Engineer: The target is a HicA family toxin from a Bacteroidota type II toxin-antitoxin system. Its site mixes nonpolar side chains with glutamines and positive charges across a helix, strands and loops, so a nanobody has to bury greasy surface without stranding polar groups.

The target sequence is: MKSSELLKRLQRDGWYIAEQQPGSHFLMCHPTKKAPTPTGCISVTFHGSSEVGKGLASKLLKQAGLK

The starting nanobody is: EVQLVESGGGVVQPGGSLRLSCAASGFFVELYNLYWYRQAAGIERELIASIDVFDNTYYVDSVKGRFTISRDNSENTMYLQMNSLRAEDTGLYYCARPKDTHPGDLLGTNEEFYYWGQGTLVTVSS

Predicted complex (target, then binder):
């Protein structure tokens, strides 16, 4: 799965970019959902059309409640 | 550092065409809703076109059918194609990015802060 596709799937579920962090990291939050993380938000690294490792993609989707 | 640099403005005759560019740095254009505003002399800035992260678009009625917003993720640039230009289109054109981006917010009503470019001047003279 491409990094851009993963981010768009999160955005389609209502996760928004609340903060751009160093190193192409983005803090994504949801108005009504809380990820099982200290902030309740998901930290996602963006690399454009580069592939995301299957394990990492699965982890992030699980944190978002999409898997 | 987030930066937006507009270009492509100039002097054109009525009925002419211009293509404005908004070159972005410090962020990826595909991750944010992006907006074109214009400002005529003595008037507040007016939202004229926007594109959200899903490529849905908004146009104010006065430009519908004449202007087309787009972006090129590989060039990290947003564009405004302006056709059939009229004298009332004269003004300073700005591209803008919100501080946060909320998917589907074409009007930017949930955004508190925008990053702005310097503006590019479009003059439509008869």
């Amino acid at each position: 799965m491409k990094s851009s596709e993963l981010l768009k799937r999160l955005q389609r579920d209502g996760w928004y970019i609340a903060e751009q962090q160093p190193g192409s990291h983005f803090l994504m939050c949801h108005p009504t959902k809380k990820a099982p993380t200290p902030t309740g938000c998901i930290s996602v690294t963006f690399h454009g059309s580069s592939e995301v490792g299957k394990g990492l993609a699965s982890k992030l989707l699980k944190q978002a409640g999409l898997k | 550092e987030v930066q937006l640099v507009e270009s492509g403005g100039g002097v054109v005759q009525p009925g002419g065409s211009l293509r404005l560019s908004c070159a972005a740095s410090g962020f990826f254009v595909e991750l944010y809703n992006l907006y074109w505003y214009r400002q005529a002399a003595g008037i507040e800035r007016e939202l004229i076109a926007s594109i959200d992260v899903f490529d849905n678009t908004y146009y104010v009625d006065s430009v519908k059918g004449r202007f087309t917003i787009s972006r090129d993720n590989s060039e990290n640039t947003m564009y405004l194609q302006m056709n059939s230009l009229r004298a009332e289109d004269t003004g300073l054109y700005y591209c803008a990015r919100p501080k946060d981006t909320h998917p589907g917010d074409l009007l930017g009503t949930n955004e508190e802060f925008y990053y702005w470019g310097q503006g590019t001047l479009v003059t439509v003279s008869s």

Analyst: Structures and outcomes here are computed rather than measured, with each binding change reflecting how a structure prediction model rates that variant's interface. Numbering is sequential along each chain, not an antibody scheme. Each trial modifies the parent, the best design so far.

Engineer: The binder's F28, in CDR1, rests against target F26 and F46. What's F28P likely to do to binding?

Analyst: Likely enhance it greatly, and this becomes the parent. Proline keeps both aromatic partners. Binder Y32 trades its hydrogen bond to target Q20 for packing against target I17 and F26, and binder T101 gains a backbone-to-backbone hydrogen bond with I17. Proline restricts the backbone, so it may favor a loop shape that seats its neighbors better.

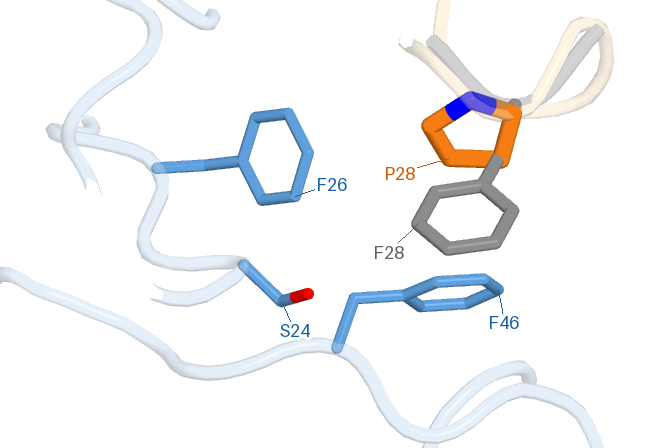
F28P beside target S24, F26 and F46, with the old side chain gray, the new one orange and target residues blue. These views use one predicted model apiece and draw its polar contacts as dashes; the text goes by what most predictions agree on, which may be fewer bonds.

Engineer: In CDR2, F54 lies against target Q11 and R12, while D100 in CDR3 touches target A18. What happens to binding if we go with F54H and D100Y?

Analyst: It's predicted to weaken, so the parent stays. Both new residues keep the same partners, so the contacts don't explain the loss, and neither mutation can be singled out.

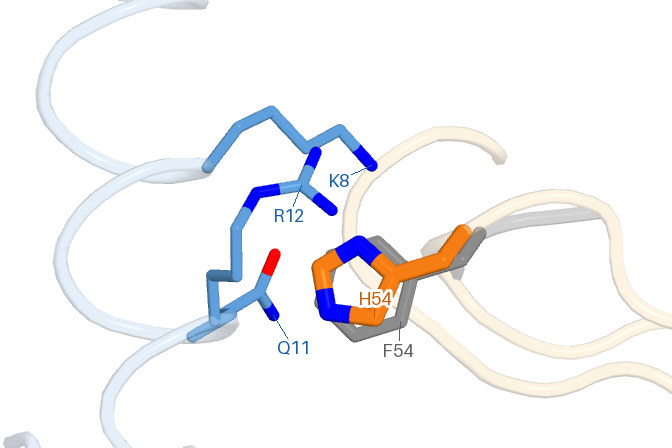
F54H beside target K8, Q11 and R12.

Engineer: N56 in CDR2 has no consistent contact with the target. Weaker or stronger: the binder with N56D?

Analyst: Neither, by prediction, and it isn't kept. The aspartate finds no steady partner either, so its charge probably matters little here.

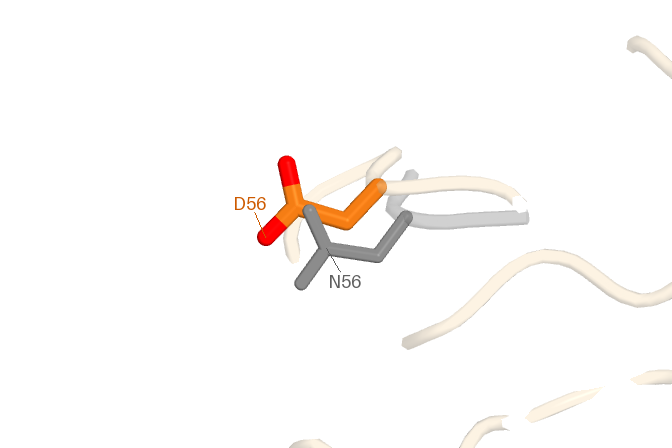
N56D, with no target residue close enough to draw.

Engineer: L107 in CDR3 also lacks a regular target partner. Is the L107G variant predicted to bind more strongly?

Analyst: No, it appears comparable, and leucine stays. Glycine also remains out of contact, suggesting that the interface doesn't rely on this side chain.

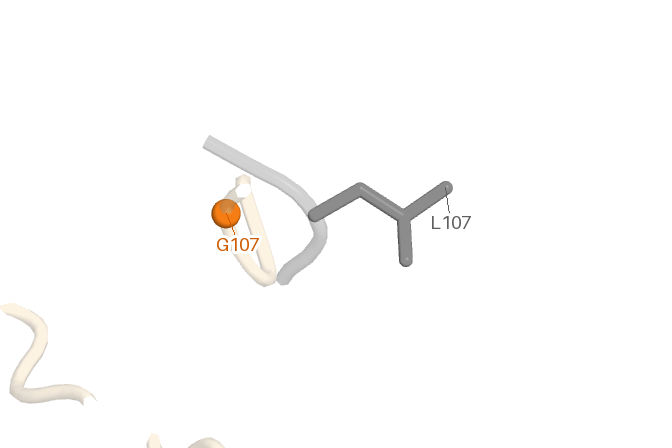
L107G, with no target residue near enough to show.

Engineer: Consider F113Y, at another CDR3 position without lasting target contact. Does it raise, lower, or preserve binding?

Analyst: Preserves it, in the model. The added hydroxyl picks up nothing on the target, and the parent is unchanged.

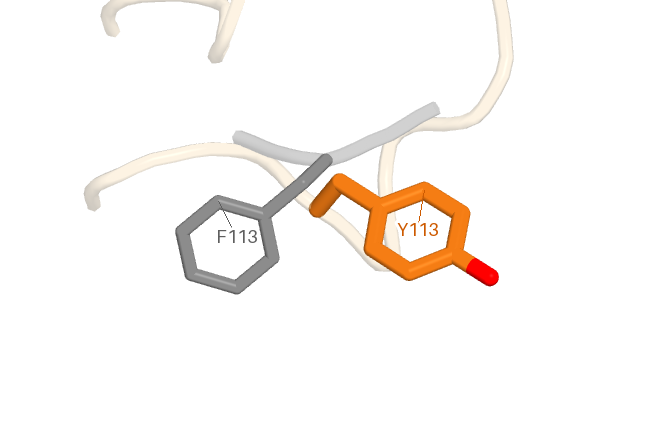
F113Y, with no target residue within drawing range.

Engineer: Binder P28 and L31 both touch target F26 and F46. L31 also reaches target L7 and I17 and has a backbone hydrogen bond to target Q11. What are P28G and L31V together likely to do?

Analyst: Likely diminish binding sharply, so both are dropped. The model can't place this binder reliably, leaving no new contacts to read. Glycine may loosen the loop while the shorter valine underfills the nonpolar patch, but their effects aren't separated.

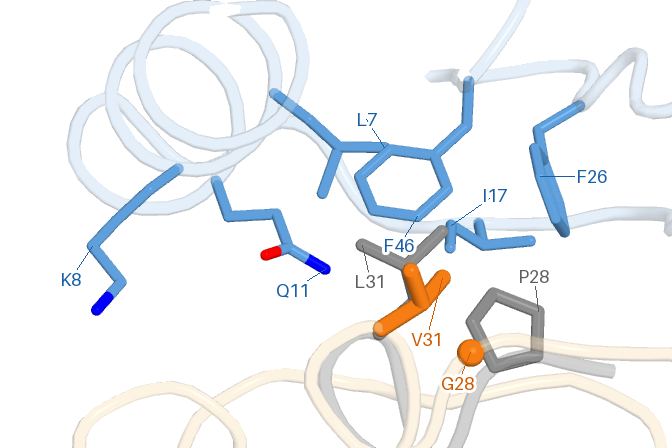
P28G and L31V beside target L7, K8, Q11, I17, F26 and F46.

Engineer: Binder Y32 covers target I17 and F26, and binder F54 meets target Q11 and R12. What happens if we go with Y32F and F54D?

Analyst: Predicted binding gets much weaker, and the parent stands. F32 keeps both partners, while D54 replaces the ring's packing with a salt bridge to R12. An exposed charge pair may be poor compensation for that packing, though losing the tyrosine hydroxyl could also contribute.

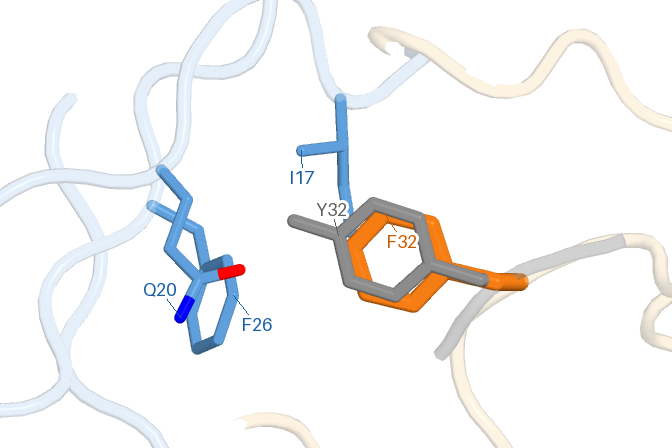
Y32F beside target I17, Q20 and F26.

Engineer: The binder's G26 makes a backbone hydrogen bond to target Q20. Weaker or stronger with G26L?

Analyst: Neither is expected, so glycine stays. Leucine makes the same bond and adds no packing. A contact made through the backbone can plausibly tolerate a different side chain.

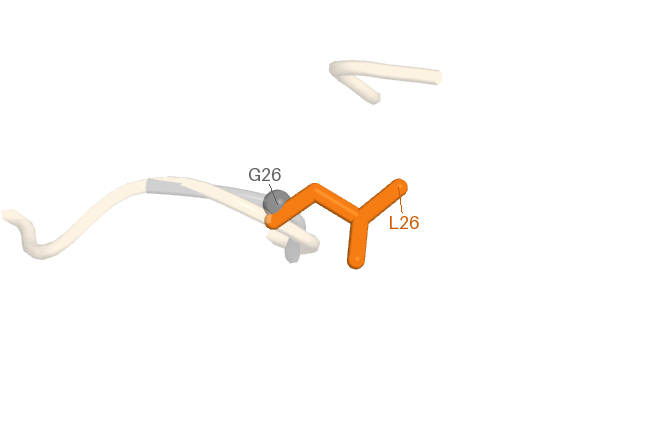
G26L, with no target residue close enough to draw.

Engineer: Binder L31 sits among target L7, I17, F26 and F46, and binder T101 pairs with the backbone of I17. Is a variant with L31Y and T101I predicted to bind more strongly?

Analyst: No, it appears to bind far more weakly and is discarded. No dependable arrangement of the complex emerges. Tyrosine may be too bulky or polar for leucine's place, but T101I could share the blame.

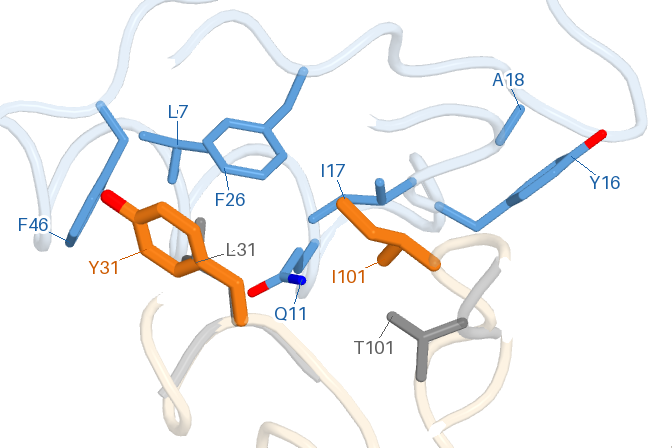
L31Y and T101I overlaid on the parent's pose, beside target L7, Q11, Y16, I17, A18, F26 and F46.

Engineer: Binder E30 touches target F46 and has a backbone hydrogen bond to target K8, while binder D100 meets target A18. Consider E30W with D100N. Does that raise, lower, or preserve binding?

Analyst: It's predicted to preserve it, and neither is kept. Both positions retain their contacts. Tryptophan adds packing against target S4, L7 and K8, and binder T101 now leans on target I17. However, binder L31 loses target F46 and binder P103 loses target Q11, so the gains and losses may cancel.

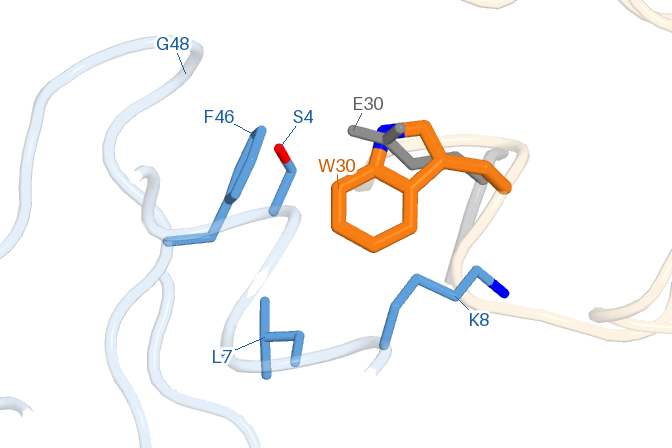
E30W beside target S4, L7, K8, F46 and G48.

Engineer: G104 in CDR3 makes no sustained contact with the target. What happens if we go with G104D?

Analyst: Nothing really; modelled binding is roughly unchanged, and we keep the parent. Aspartate doesn't engage the target either, which probably explains the indifference.

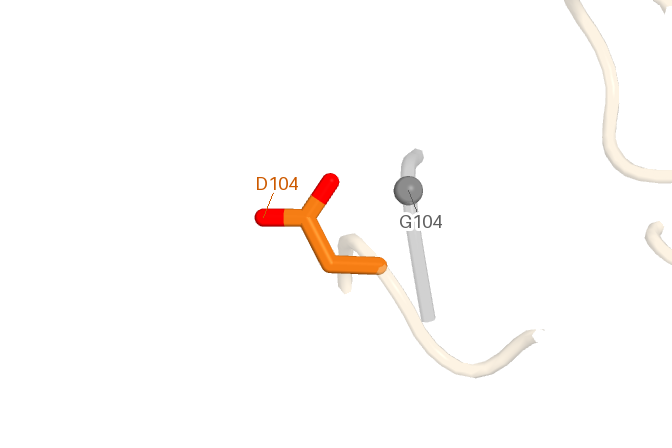
G104D, with no target residue near enough to show.

Engineer: Back to binder F54, lying against target Q11 and R12. Weaker or stronger: the binder with F54V alone?

Analyst: Weaker, the model predicts, so phenylalanine stays. Valine touches R12 but loses Q11. Glutamine and arginine have hydrocarbon stems beneath their polar tips, and a broad nonpolar ring probably covers them better. That would also fit the losses in the paired trials with histidine and aspartate here.

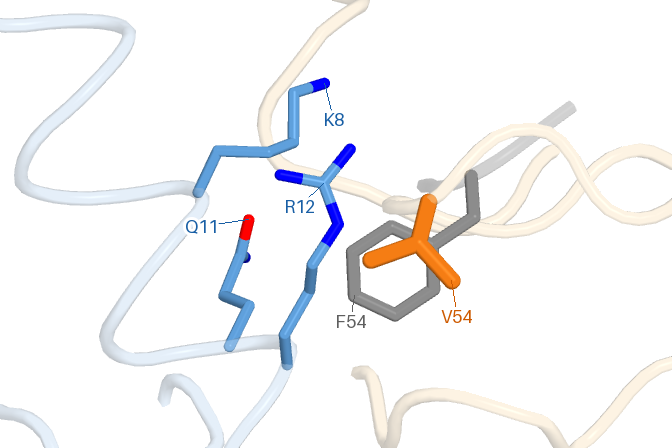
F54V beside target K8, Q11 and R12.

Engineer: Now L31H alone, changing the binder leucine that contacts target L7, I17, F26 and F46. Is it predicted to bind more strongly?

Analyst: No, it appears far weaker and isn't carried forward. The binder no longer has a convincing placement. Histidine's polar, flat ring probably suits this greasy patch poorly. A change at 31 alone is therefore enough for a large predicted loss, and the valine and tyrosine trials are consistent with a need for leucine's shape too.

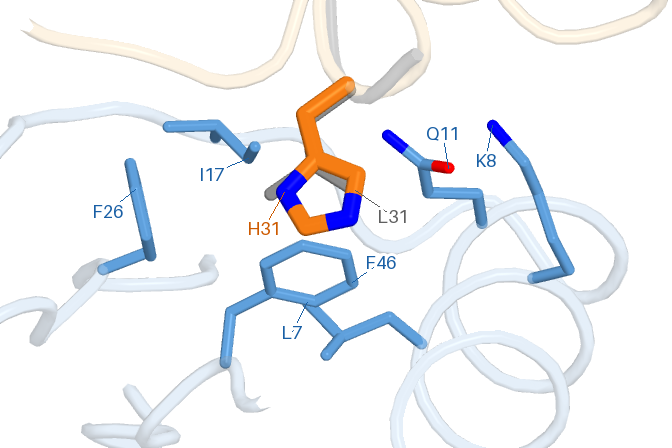
L31H overlaid on the parent's pose, beside target L7, K8, Q11, I17, F26 and F46.

Engineer: Binder F27 only grazes target Q20. What's F27T likely to do to binding?

Analyst: Likely nothing, so the parent holds. Threonine does form a hydrogen bond to Q20, but that may merely replace bonds both groups would otherwise make with water.

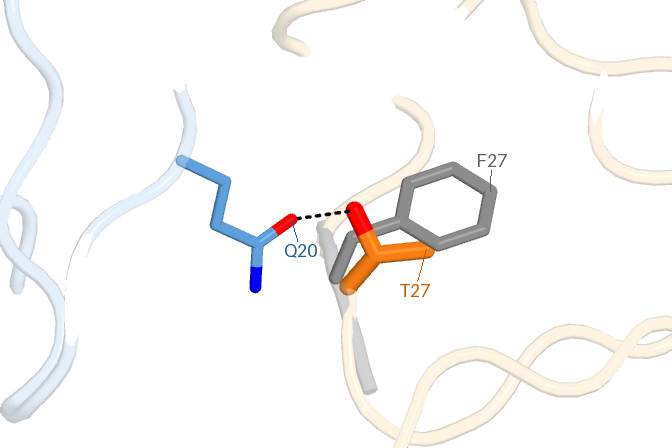
F27T beside target Q20.

Engineer: What happens if we go with Y32R, replacing the binder ring that rests on target I17 and F26?

Analyst: Binding is expected to get weaker, so tyrosine stays. Arginine keeps I17 but loses F26. Binder R97 also loses its hydrogen bond to target Q20, and binder D100 its packing against target A18. Arginine's hydrocarbon stem seems only a partial substitute for an aromatic ring.

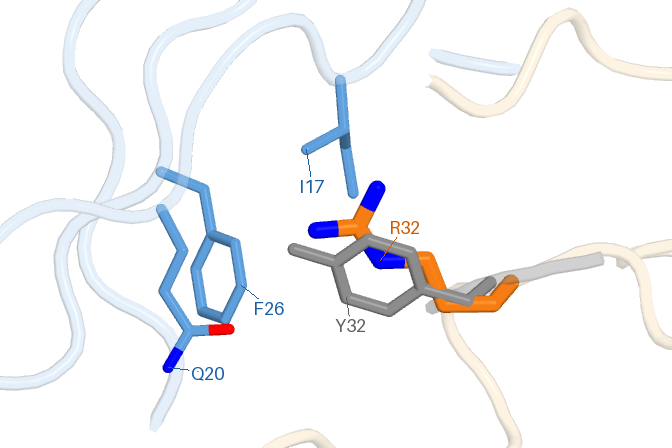
Y32R beside target I17, Q20 and F26.

Engineer: V53 in CDR2 touches target Q11 and makes a backbone hydrogen bond to target K8. Weaker or stronger with V53I?

Analyst: Weaker, by prediction, and it isn't adopted. Isoleucine adds just one carbon and keeps both interactions, so the contacts leave this loss unexplained.

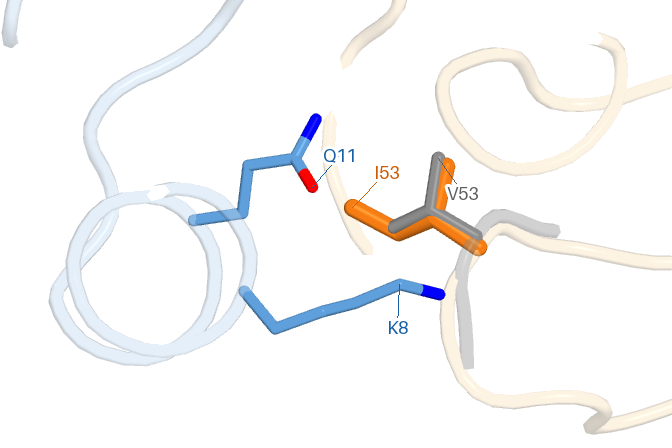
V53I beside target K8 and Q11.

Engineer: Take binder Y32 again, against target I17 and F26. Is the Y32E variant predicted to bind more strongly?

Analyst: No, it appears much weaker, and the parent remains. The complex is too uncertain to assign contacts. A carboxylate is probably costly beside these nonpolar residues. With both arginine and glutamate faring worse, the position seems to prefer a ring to either charge.

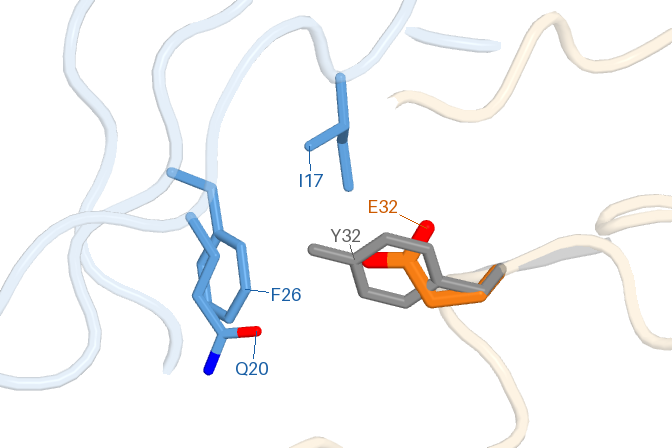
Y32E overlaid on the parent's pose, beside target I17, Q20 and F26.

Engineer: Binder T101 has that backbone-to-backbone hydrogen bond with target I17. Consider T101G. Does it raise, lower, or preserve binding?

Analyst: Raises it, in the model, making this the new parent. The backbone bond survives, although binder Y32 loses target F26, binder R97 loses target Q20, and binder D100 eases off target A18. Those losses don't explain a gain. Glycine may let CDR3 meet the target strand with less strain, but that is conjecture.

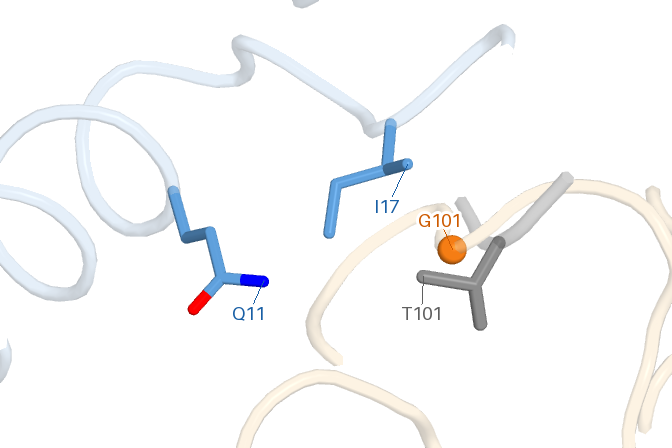
T101G beside target Q11 and I17.

Engineer: In this parent, V53 rests against target Q11, and D100 just brushes target I17 and A18. What are V53Q and D100S likely to do to binding?

Analyst: Likely enhance it, and both are kept. Their own contacts stay much the same, but binder R97 regains its hydrogen bond to target Q20, and binder P103 adds packing against target W15. The loops may settle differently, though neither mutation can take the credit alone.

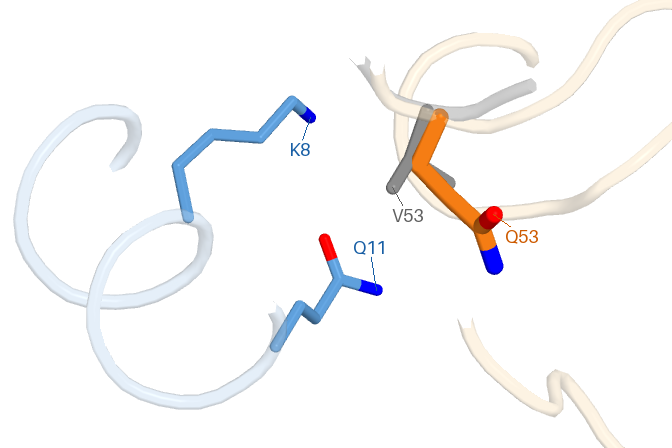
V53Q beside target K8 and Q11.

Engineer: Which design comes out best overall?

Analyst: The one carrying F28P, V53Q, D100S and T101G. It's predicted to bind far better than the start, with moderate confidence in the modelled interface.

Its sequence is: EVQLVESGGGVVQPGGSLRLSCAASGFPVELYNLYWYRQAAGIERELIASIDQFDNTYYVDSVKGRFTISRDNSENTMYLQMNSLRAEDTGLYYCARPKSGHPGDLLGTNEEFYYWGQGTLVTVSS

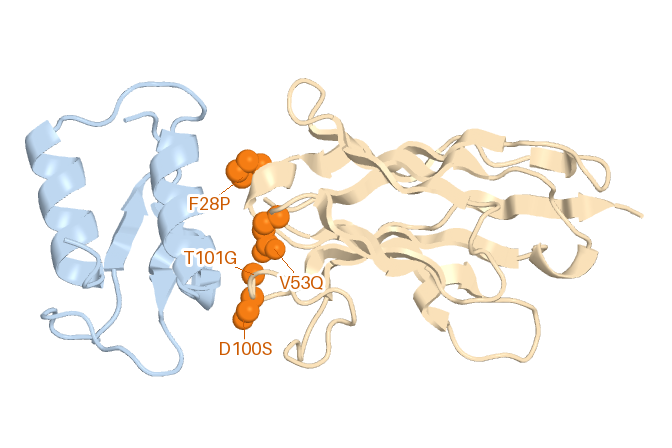
The whole final complex, with the target pale blue, the binder pale orange and side chains that differ from the start as orange spheres.

Engineer: So what does this target want from a binder?

Analyst: The predictions favor a CDR1 fitted to the nonpolar patch of target L7, I17, F26 and F46, with proline at 28, leucine at 31 and an aromatic ring at 32. In CDR2, they favor phenylalanine at 54 across the target helix near Q11 and R12. In CDR3, they favor glycine at 101, pairing with the backbone of target I17, while binder H102 and P103, both untested, cover the area around target Y16. Glutamine at 53 and serine at 100 are supported only as a pair.

They argue against polar rings at binder position 31, either charge at 32, isoleucine at 53 and a small side chain at 54. Mutations away from the interface bring no predicted gain, and an extra hydrogen bond, salt bridge or bulky ring needn't help, especially when existing packing is lost.